Biochemist: Which surface of the target does the binder cover? The target is an alpha/beta hydrolase fold-3 domain-containing protein from Alphaproteobacteria, and the binder is a 79-residue minibinder.

Target sequence: MPGTRLGRIVAQVRAAALHLQVIAPTLGADPARFTVSGHSAGAHLASYLAARGAQEASPPALPALRGILMVSGIYDLAGIPGSFLKHEAEMSVEEAEAWSPLSSAQLPGPSRIITRGALETAPFHDQAEALGERIAGTGQPCMVRCEPGLNHLSIVLSLADPASALGGILSALSTG

Starting binder: MKPKWFVVLLDEETDELSDLGPFDTYKEAKKAAEESGKEYFIFNITPKGELSRFDYTDNEEFLKRAIKKAKKKVKELKK

Modelled complex:
Amino acid sequence: MPGTRLGRIVAQVRAAALHLQVIAPTLGADPARFTVSGHSAGAHLASYLAARGAQEASPPALPALRGILMVSGIYDLAGIPGSFLKHEAEMSVEEAEAWSPLSSAQLPGPSRIITRGALETAPFHDQAEALGERIAGTGQPCMVRCEPGLNHLSIVLSLADPASALGGILSALSTG
Amino acid sequence: MKPKWFVVLLDEETDELSDLGPFDTYKEAKKAAEESGKEYFIFNITPKGELSRFDYTDNEEFLKRAIKKAKKKVKELKK
């Protein structure tokens, strides 16, 4: 069977992160402080830098991460609004089940922060809480936050602002 | 050792904090916090004694106090 589209995207993200970690010193970056963040679909993909998909028979090759900041993600792809899957096109039910973080093994290593805006709709709140509960159930530390006054889009502006609470959290996650 | 869940509540009339717990699950902690009708902060203590899983309010002053109380709970449990 050809690989799933989402499975290939996850592999590409992992390969890119591994490569970036190798070349980090040439970019003036510290590979021991390798931290990732992602918003919406990006949060889902970032999670697989420290997670093993439900159908992955072998442990994946993953970068050594210090931290992951997951912002306004969807972690159960079967439970997201149909319009999102419709707009992304070509995702099968099997692919969604295989690549949902809520059914995936959460691997040790990074500090994890899972957040969403207070003004976002219920799925973003419920799934952030569920993922945090899943990670805590493995005995690993995580932080689940709710950002006051922000919705799904305005939270991106807060993430990009180093003077904001969320921008500061991202900086602290990378430094320590 | 199983992870344990705790809640910090704010009594807005007295400005006093109180706690609920331990709870065995997040769902039990969340239910109790919501039934209180008060602003709340939920945390978990990992088997290694680390704070995990915050459920924040937008009340920053309460949140700062609640985190401090949660850190004190961690020290009490390590005793």
């Amino acid at each position: 069977m050809p690989g799933t589209r989402l499975g290939r995207i996850v592999a590409q993200v992992r390969a890119a992160a591994l490569h970036l970690q190798v070349i980090a010193p040439t970019l003036g970056a510290d590979p021991a402080r390798f931290t990732v963040s992602g918003h919406s679909a990006g949060a889902h993909l970032a999670s697989y830098l420290a997670a093993r998909g439900a159908q992955e028979a072998s442990p994946p090759a993953l970068p050594a991460l210090r931290g992951i900041l997951m912002v306004s993600g969807i972690y159960d792809l079967a439970g997201i609004p149909g319009s999102f899957l419709k707009h992304e096109a070509e995702m099968s039910v099997e692919e969604a089940e295989a690549w949902s973080p809520l059914s995936s093994a959460q691997l040790p290593g990074p500090s994890r922060i899972i957040t969403r805006g207070a003004l976002e709709t219920a799925p973003f709140h419920d799934q952030a809480e569920a993922l945090g509960e899943r990670i805590a159930g493995t005995g690993q530390p995580c932080m689940v936050r709710c950002e006051p006054g922000l919705n799904h889009l305005s939270i991106v502006l807060s993430l990009a602002d180093p003077a904001s609470a969320l921008g500061g959290i991202l900086s602290a996650l990378s430094t320590g | 050792m199983k992870p344990k869940w705790f809640v910090v509540l704010l009594d807005e009339e007295t400005d006093e904090l109180s706690d609920l717990g331990p709870f065995d699950t997040y769902k039990e902690a969340k239910k109790a916090a919501e039934e209180s009708g008060k602003e709340y902060f939920i945390f978990n203590i990992t088997p290694k004694g680390e704070l995990s899983r915050f459920d924040y309010t937008d009340n920053e002053e309460f949140l700062k106090r609640a985190i401090k109380k949660a850190k004190k709970k961690v020290k009490e449990l390590k005793k």

Structural biologist: It covers a helix carrying E129, G132, E133 and A136, the loop from G139 to C142, and the strand from M143 to C146. The binder's fourth strand runs alongside that loop and strand, while its first helix faces the target's helix. Every structure and binding outcome here is a computed prediction, with no assay behind it.

Biochemist: The first trial changes T to V at position 46 and D to E at position 55. Should I worry about binding?

Structural biologist: Yes, it is predicted to worsen sharply. In the starting design, our baseline, T46 in the third strand rests against the target's G139, and D55 in the fourth grazes R116 and V144. The variant has no reliable placement, so I can't separate the lost hydroxyl from the longer acid.

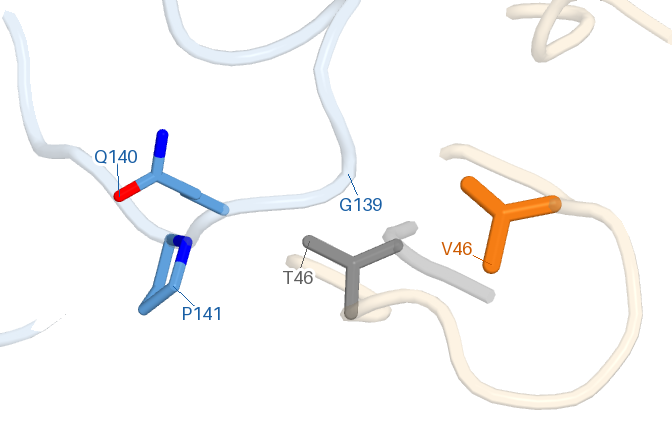
T to V at position 46, overlaid on the baseline pose near target G139, Q140 and P141, with the old side chain gray, the new one orange and target residues blue. Dashes in these pictures mark polar contacts in a single prediction; some don't hold up in repeat predictions, and the text doesn't count them.

Biochemist: Give me a verdict on S to N at position 52 with D to L at position 55: tighter, looser or the same?

Structural biologist: Looser, by prediction. S52, in the fourth strand, hydrogen-bonds to the backbone of the target's C142. Asparagine may fit that spot poorly, or leucine may be too greasy near the target's R116, but the variant's pose is too uncertain to tell.

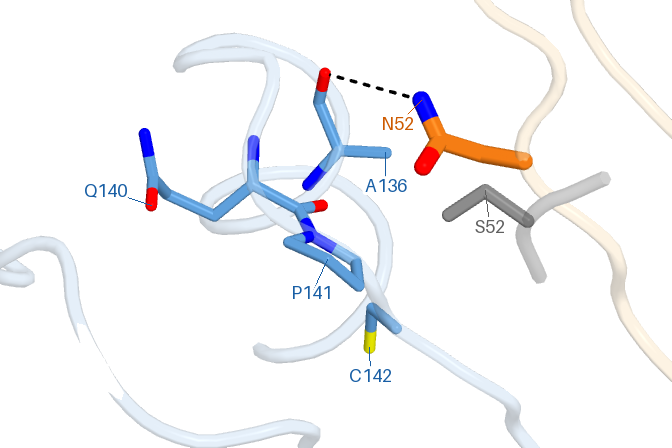
S to N at position 52, with target A136, Q140, P141 and C142.

Biochemist: Is the variant with F to I at position 54 a stronger or weaker binder than the baseline?

Structural biologist: Weaker, as modelled. F54 lies against the target's V144, and with isoleucine no dependable pose emerges. Both are hydrophobic, so I infer that the ring's shape or reach matters.

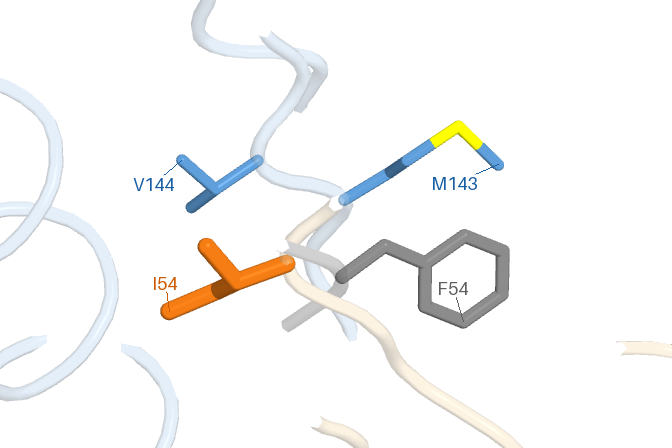
F to I at position 54, overlaid on the baseline pose near target M143 and V144.

Biochemist: Next is R to Q at position 53. Is there cause for concern?

Structural biologist: No, it is expected to enhance binding. R53 makes a backbone-to-backbone hydrogen bond with the target's C142. Q53 keeps that, adds backbone bonding to V144 and lies against M143. The shorter, neutral side chain may let the two strands pair more closely. This becomes the baseline.

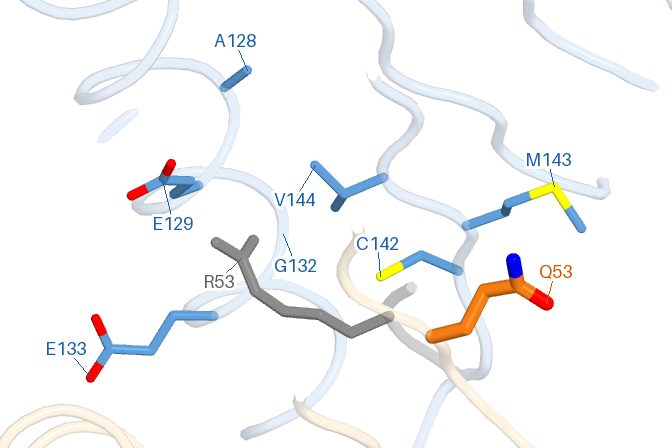
R to Q at position 53, with target residues including C142, M143 and V144.

Biochemist: And your verdict on S to G at position 52?

Structural biologist: Much looser, the prediction says. S52 both touches the target's C142 and hydrogen-bonds to its backbone. Glycine has no side chain to do either, and the binder gets no convincing placement. In this baseline, little else seems able to make up for that loss.

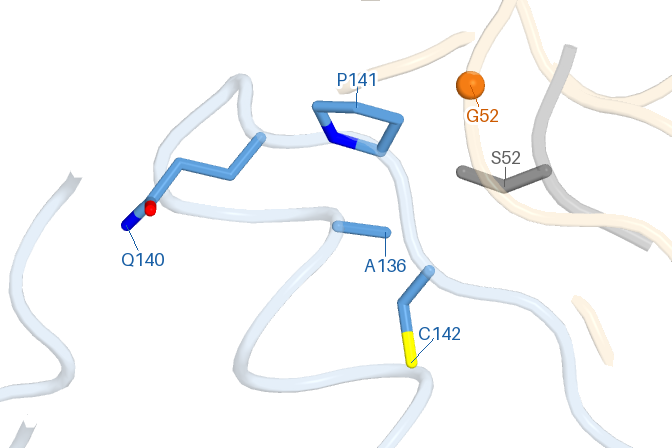
S to G at position 52, with target A136, Q140, P141 and C142.

Biochemist: Does E to R at position 50 make a stronger or weaker binder?

Structural biologist: A far weaker one, as computed. E50, in the fourth strand, leans on the target's P141, and the arginine variant has no trustworthy pose. The charge reverses, but E50 has no salt bridge to the target to lose, so the contacts don't explain it.

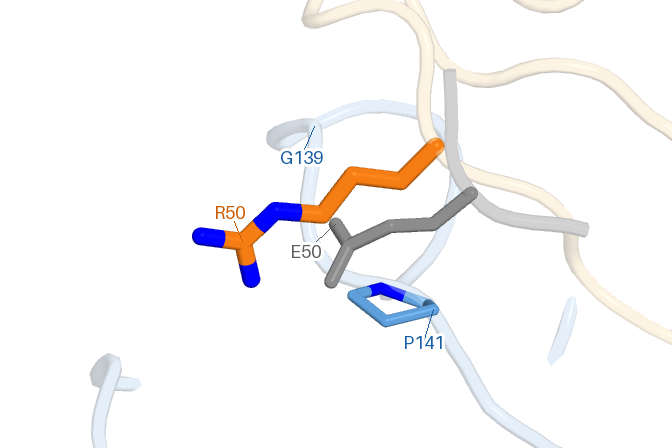
E to R at position 50, with target G139 and P141.

Biochemist: Should F to E at position 41 worry me?

Structural biologist: Yes, predicted binding drops. Neither residue keeps steady contact with the target from this spot in the third strand, yet the binder's D55 loses a backbone hydrogen bond to the target's R116. Replacing a ring with a charge may disturb the binder's own packing and shift the interface indirectly.

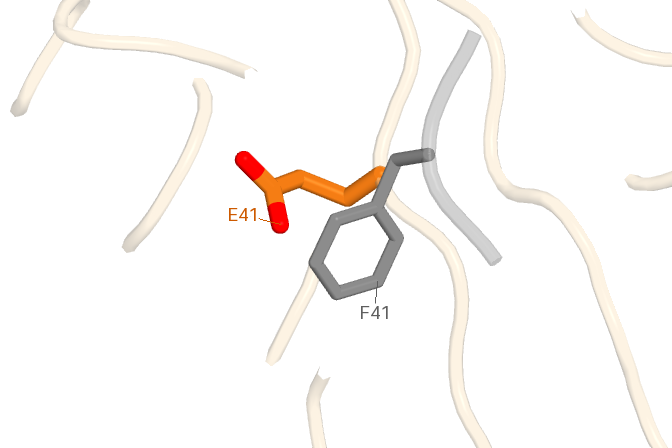
F to E at position 41, with no target residue close enough to be drawn.

Biochemist: How do you call N to F at position 44 with S to G at position 52: tighter, looser or the same?

Structural biologist: Much tighter, by prediction. N44, in the third strand, touches the target's A136, while F44 spreads across A136, P141 and C142, a nonpolar patch well suited to a ring. G52 gives up serine's hydrogen bond and only brushes C142. Elsewhere, the binder's P3 meets A136 and Y26 settles against E129, while F54 leaves E133 and C142, and D55 loses its backbone bond to R116.

Since glycine alone fares so badly, F44 appears to drive the gain. Glycine may make room for the ring, but F44 is never tested beside serine. Both substitutions join the baseline.

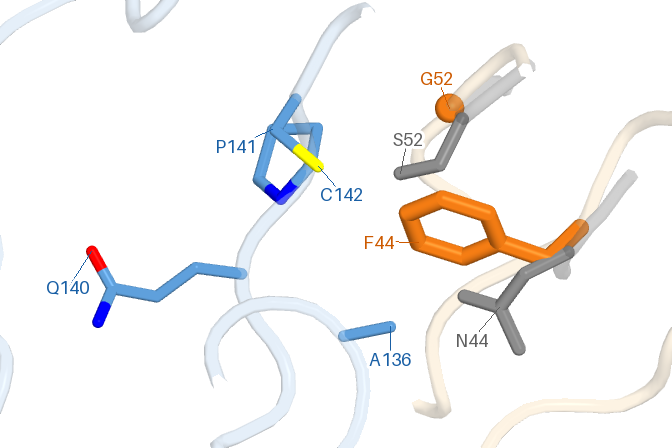
N to F at position 44 and S to G at position 52, with target A136, Q140, P141 and C142.

Biochemist: Is Y to I at position 56 stronger or weaker than that baseline?

Structural biologist: Weaker, in the model. Y56, in the loop after the fourth strand, lies against the target's R145. Isoleucine loses that contact and only skims R116, E129 and C146. A long ring with a polar tip probably suits these charged surroundings better than a short, branched hydrocarbon.

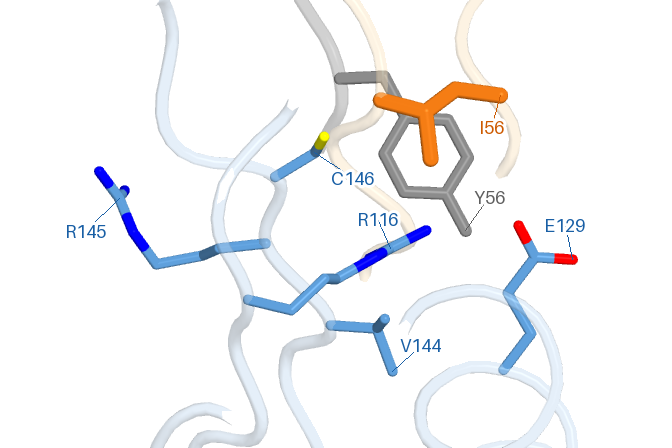
Y to I at position 56, with target R116, E129, V144, R145 and C146.

Biochemist: Now Y to F at position 26 with E to R at position 50. Might that wreck binding?

Structural biologist: No, it is predicted to improve it. F26, in the first helix, loses tyrosine's hydrogen bond to the target's E129 but still covers E129 and E133. The binder's Y56 now hydrogen-bonds to E129, and K30 presses against that glutamate too. R50 rests on the target's P141 as E50 does, while T46 loses touch with it.

Arginine alone is harmful on an earlier baseline, so its effect seems to depend on context. Neither substitution is isolated here, and both carry forward.

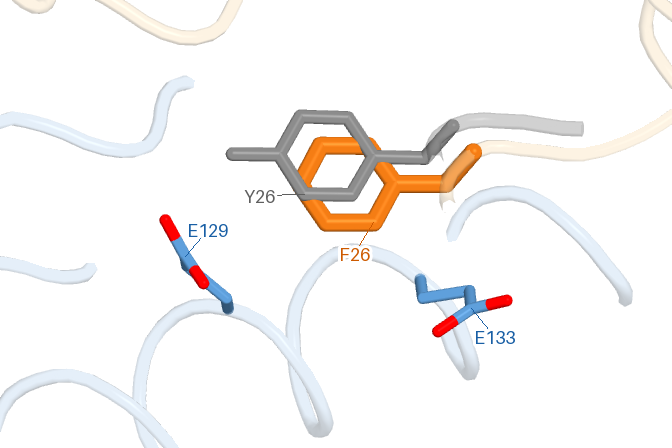
Y to F at position 26, with target E129 and E133.

Biochemist: What's the verdict on T to Q at position 46 with P to A at position 47?

Structural biologist: Far looser, as predicted. T46 sits against the target's G139 and Q140, and P47, in the following loop, just reaches G139. The variant can't be placed reliably. Glutamine may crowd the target's loop, or losing proline may slacken the binder's turn.

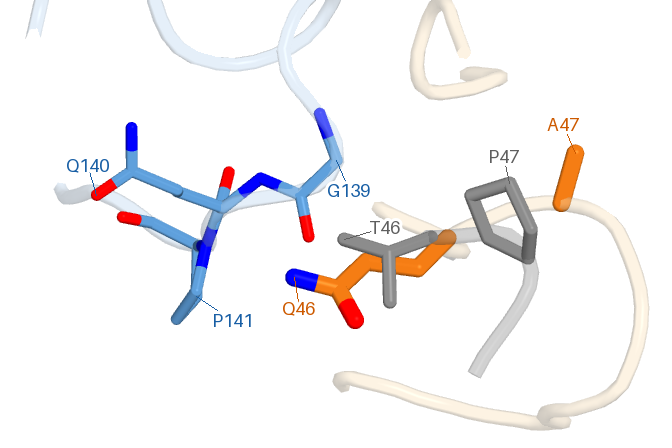
T to Q at position 46 and P to A at position 47, overlaid on the baseline pose near target G139, Q140 and P141.

Biochemist: Stronger or weaker with D to G at position 55?

Structural biologist: Much weaker, computationally. D55 pairs backbone to backbone with the target's V144, and the glycine variant has no credible pose. Glycine could make the same bond, so its flexibility may loosen the strand. The earlier variants with glutamate or leucine also lose, hinting that aspartate itself matters, though each carries a second substitution.

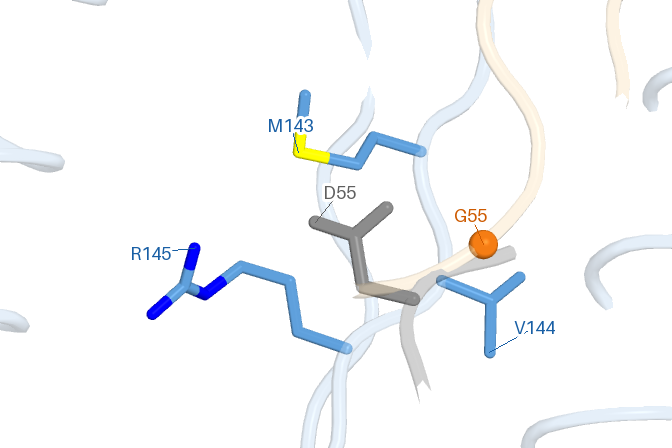
D to G at position 55, with target M143, V144 and R145.

Biochemist: Should I be uneasy about K to F at position 30 with F to L at position 54?

Structural biologist: Yes, modelled binding falls steeply. K30, in the first helix, forms a salt bridge with the target's E129, and F54 now spans E129, G132 and V144. The pair removes both the positive charge and that ring, leaving the pose unresolved. Either could be responsible.

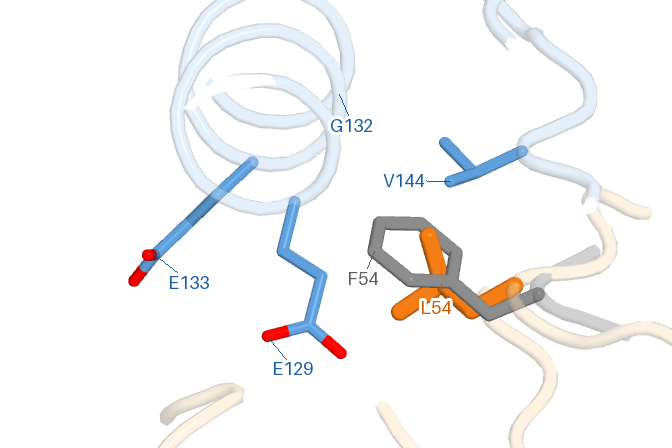
F to L at position 54, overlaid on the baseline pose near target E129, G132, E133 and V144.

Biochemist: Tighter, looser or the same for K to P at position 27 with Y to E at position 56?

Structural biologist: Far looser, according to the prediction. K27 only grazes the target's E133, but proline could distort the binder's first helix. Y56 touches and hydrogen-bonds to the target's E129, which a glutamate would tend to repel. With no reliable pose for the variant, both remain suspects.

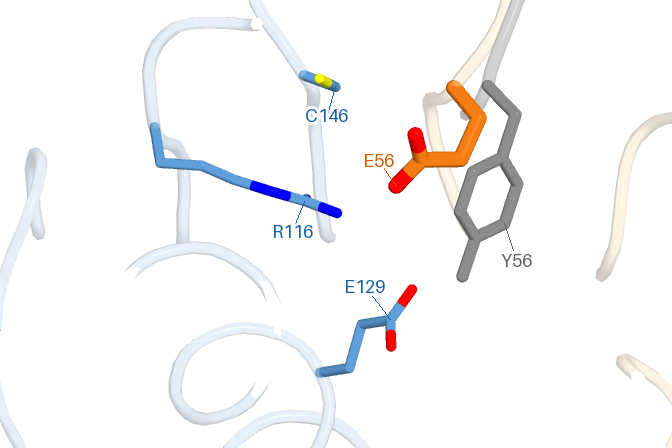
Y to E at position 56, overlaid on the baseline pose near target R116, E129 and C146.

Biochemist: Does F to M at position 26 come out stronger or weaker?

Structural biologist: Weaker, by prediction. F26 covers the target's E129 and E133, whereas methionine keeps only E133, although T46 regains the target's P141. A broad ring probably lies across the carbon stems of both glutamates better than a thin, flexible chain.

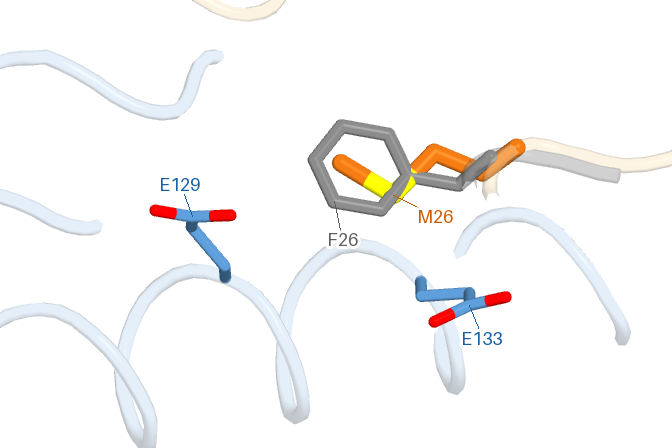
F to M at position 26, with target E129 and E133.

Biochemist: Is F to H at position 54 with D to E at position 58 anything to worry about?

Structural biologist: Yes, binding is expected to suffer badly. F54 lies over the target's E129, G132 and V144, and D58, in a loop, touches its P148. The variant finds no dependable placement. Histidine's smaller, polar ring may fill that space poorly, consistent with the other replacements at 54, but the longer acid could contribute.

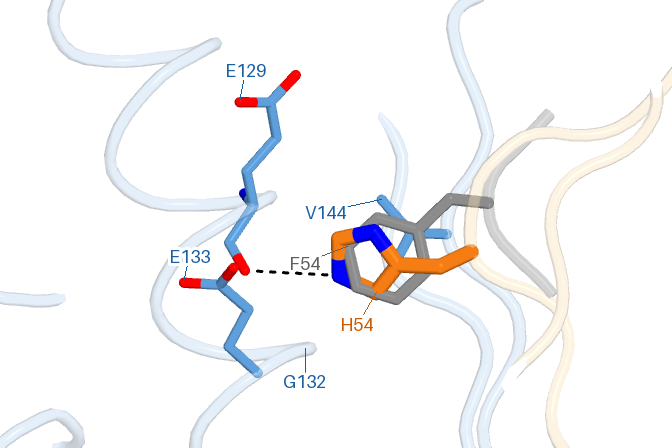
F to H at position 54, with target E129, G132, E133 and V144.

Biochemist: Which design is best overall?

Structural biologist: The one with Y to F at position 26, N to F at position 44, E to R at position 50, S to G at position 52 and R to Q at position 53. It is predicted to bind far better than the start, and its modelled interface is confident.

Final binder: MKPKWFVVLLDEETDELSDLGPFDTFKEAKKAAEESGKEYFIFFITPKGRLGQFDYTDNEEFLKRAIKKAKKKVKELKK

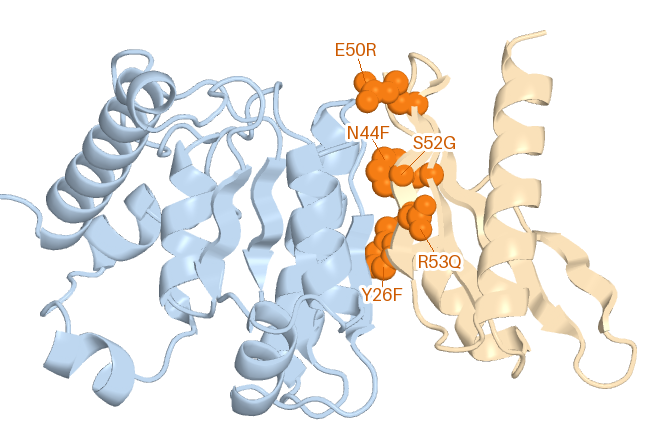
The whole final complex, with the target pale blue, the binder pale orange and side chains that differ from the start as orange spheres.

Biochemist: So what does this target want from a binder?

Structural biologist: The predictions favor backbone pairing with the target's C142 and V144, through the binder's Q53 and D55, surrounded by aromatic rings. F44 covers the target's A136, P141 and C142, F54 spans G132 and V144, and F26 lies across E129 and E133. The target's E129 also takes a salt bridge from K30 and a hydrogen bond from Y56. Keeping T46 and P47 by the target's loop looks prudent, though they are only changed in paired substitutions.

They disfavor nonaromatic side chains at binder positions 26, 54 and 56, glycine at 55, and an acid at 41, even though that position lies off the interface. G52 and R50 belong in the combination that carries them, since each alone sharply lowers predicted binding on an earlier baseline.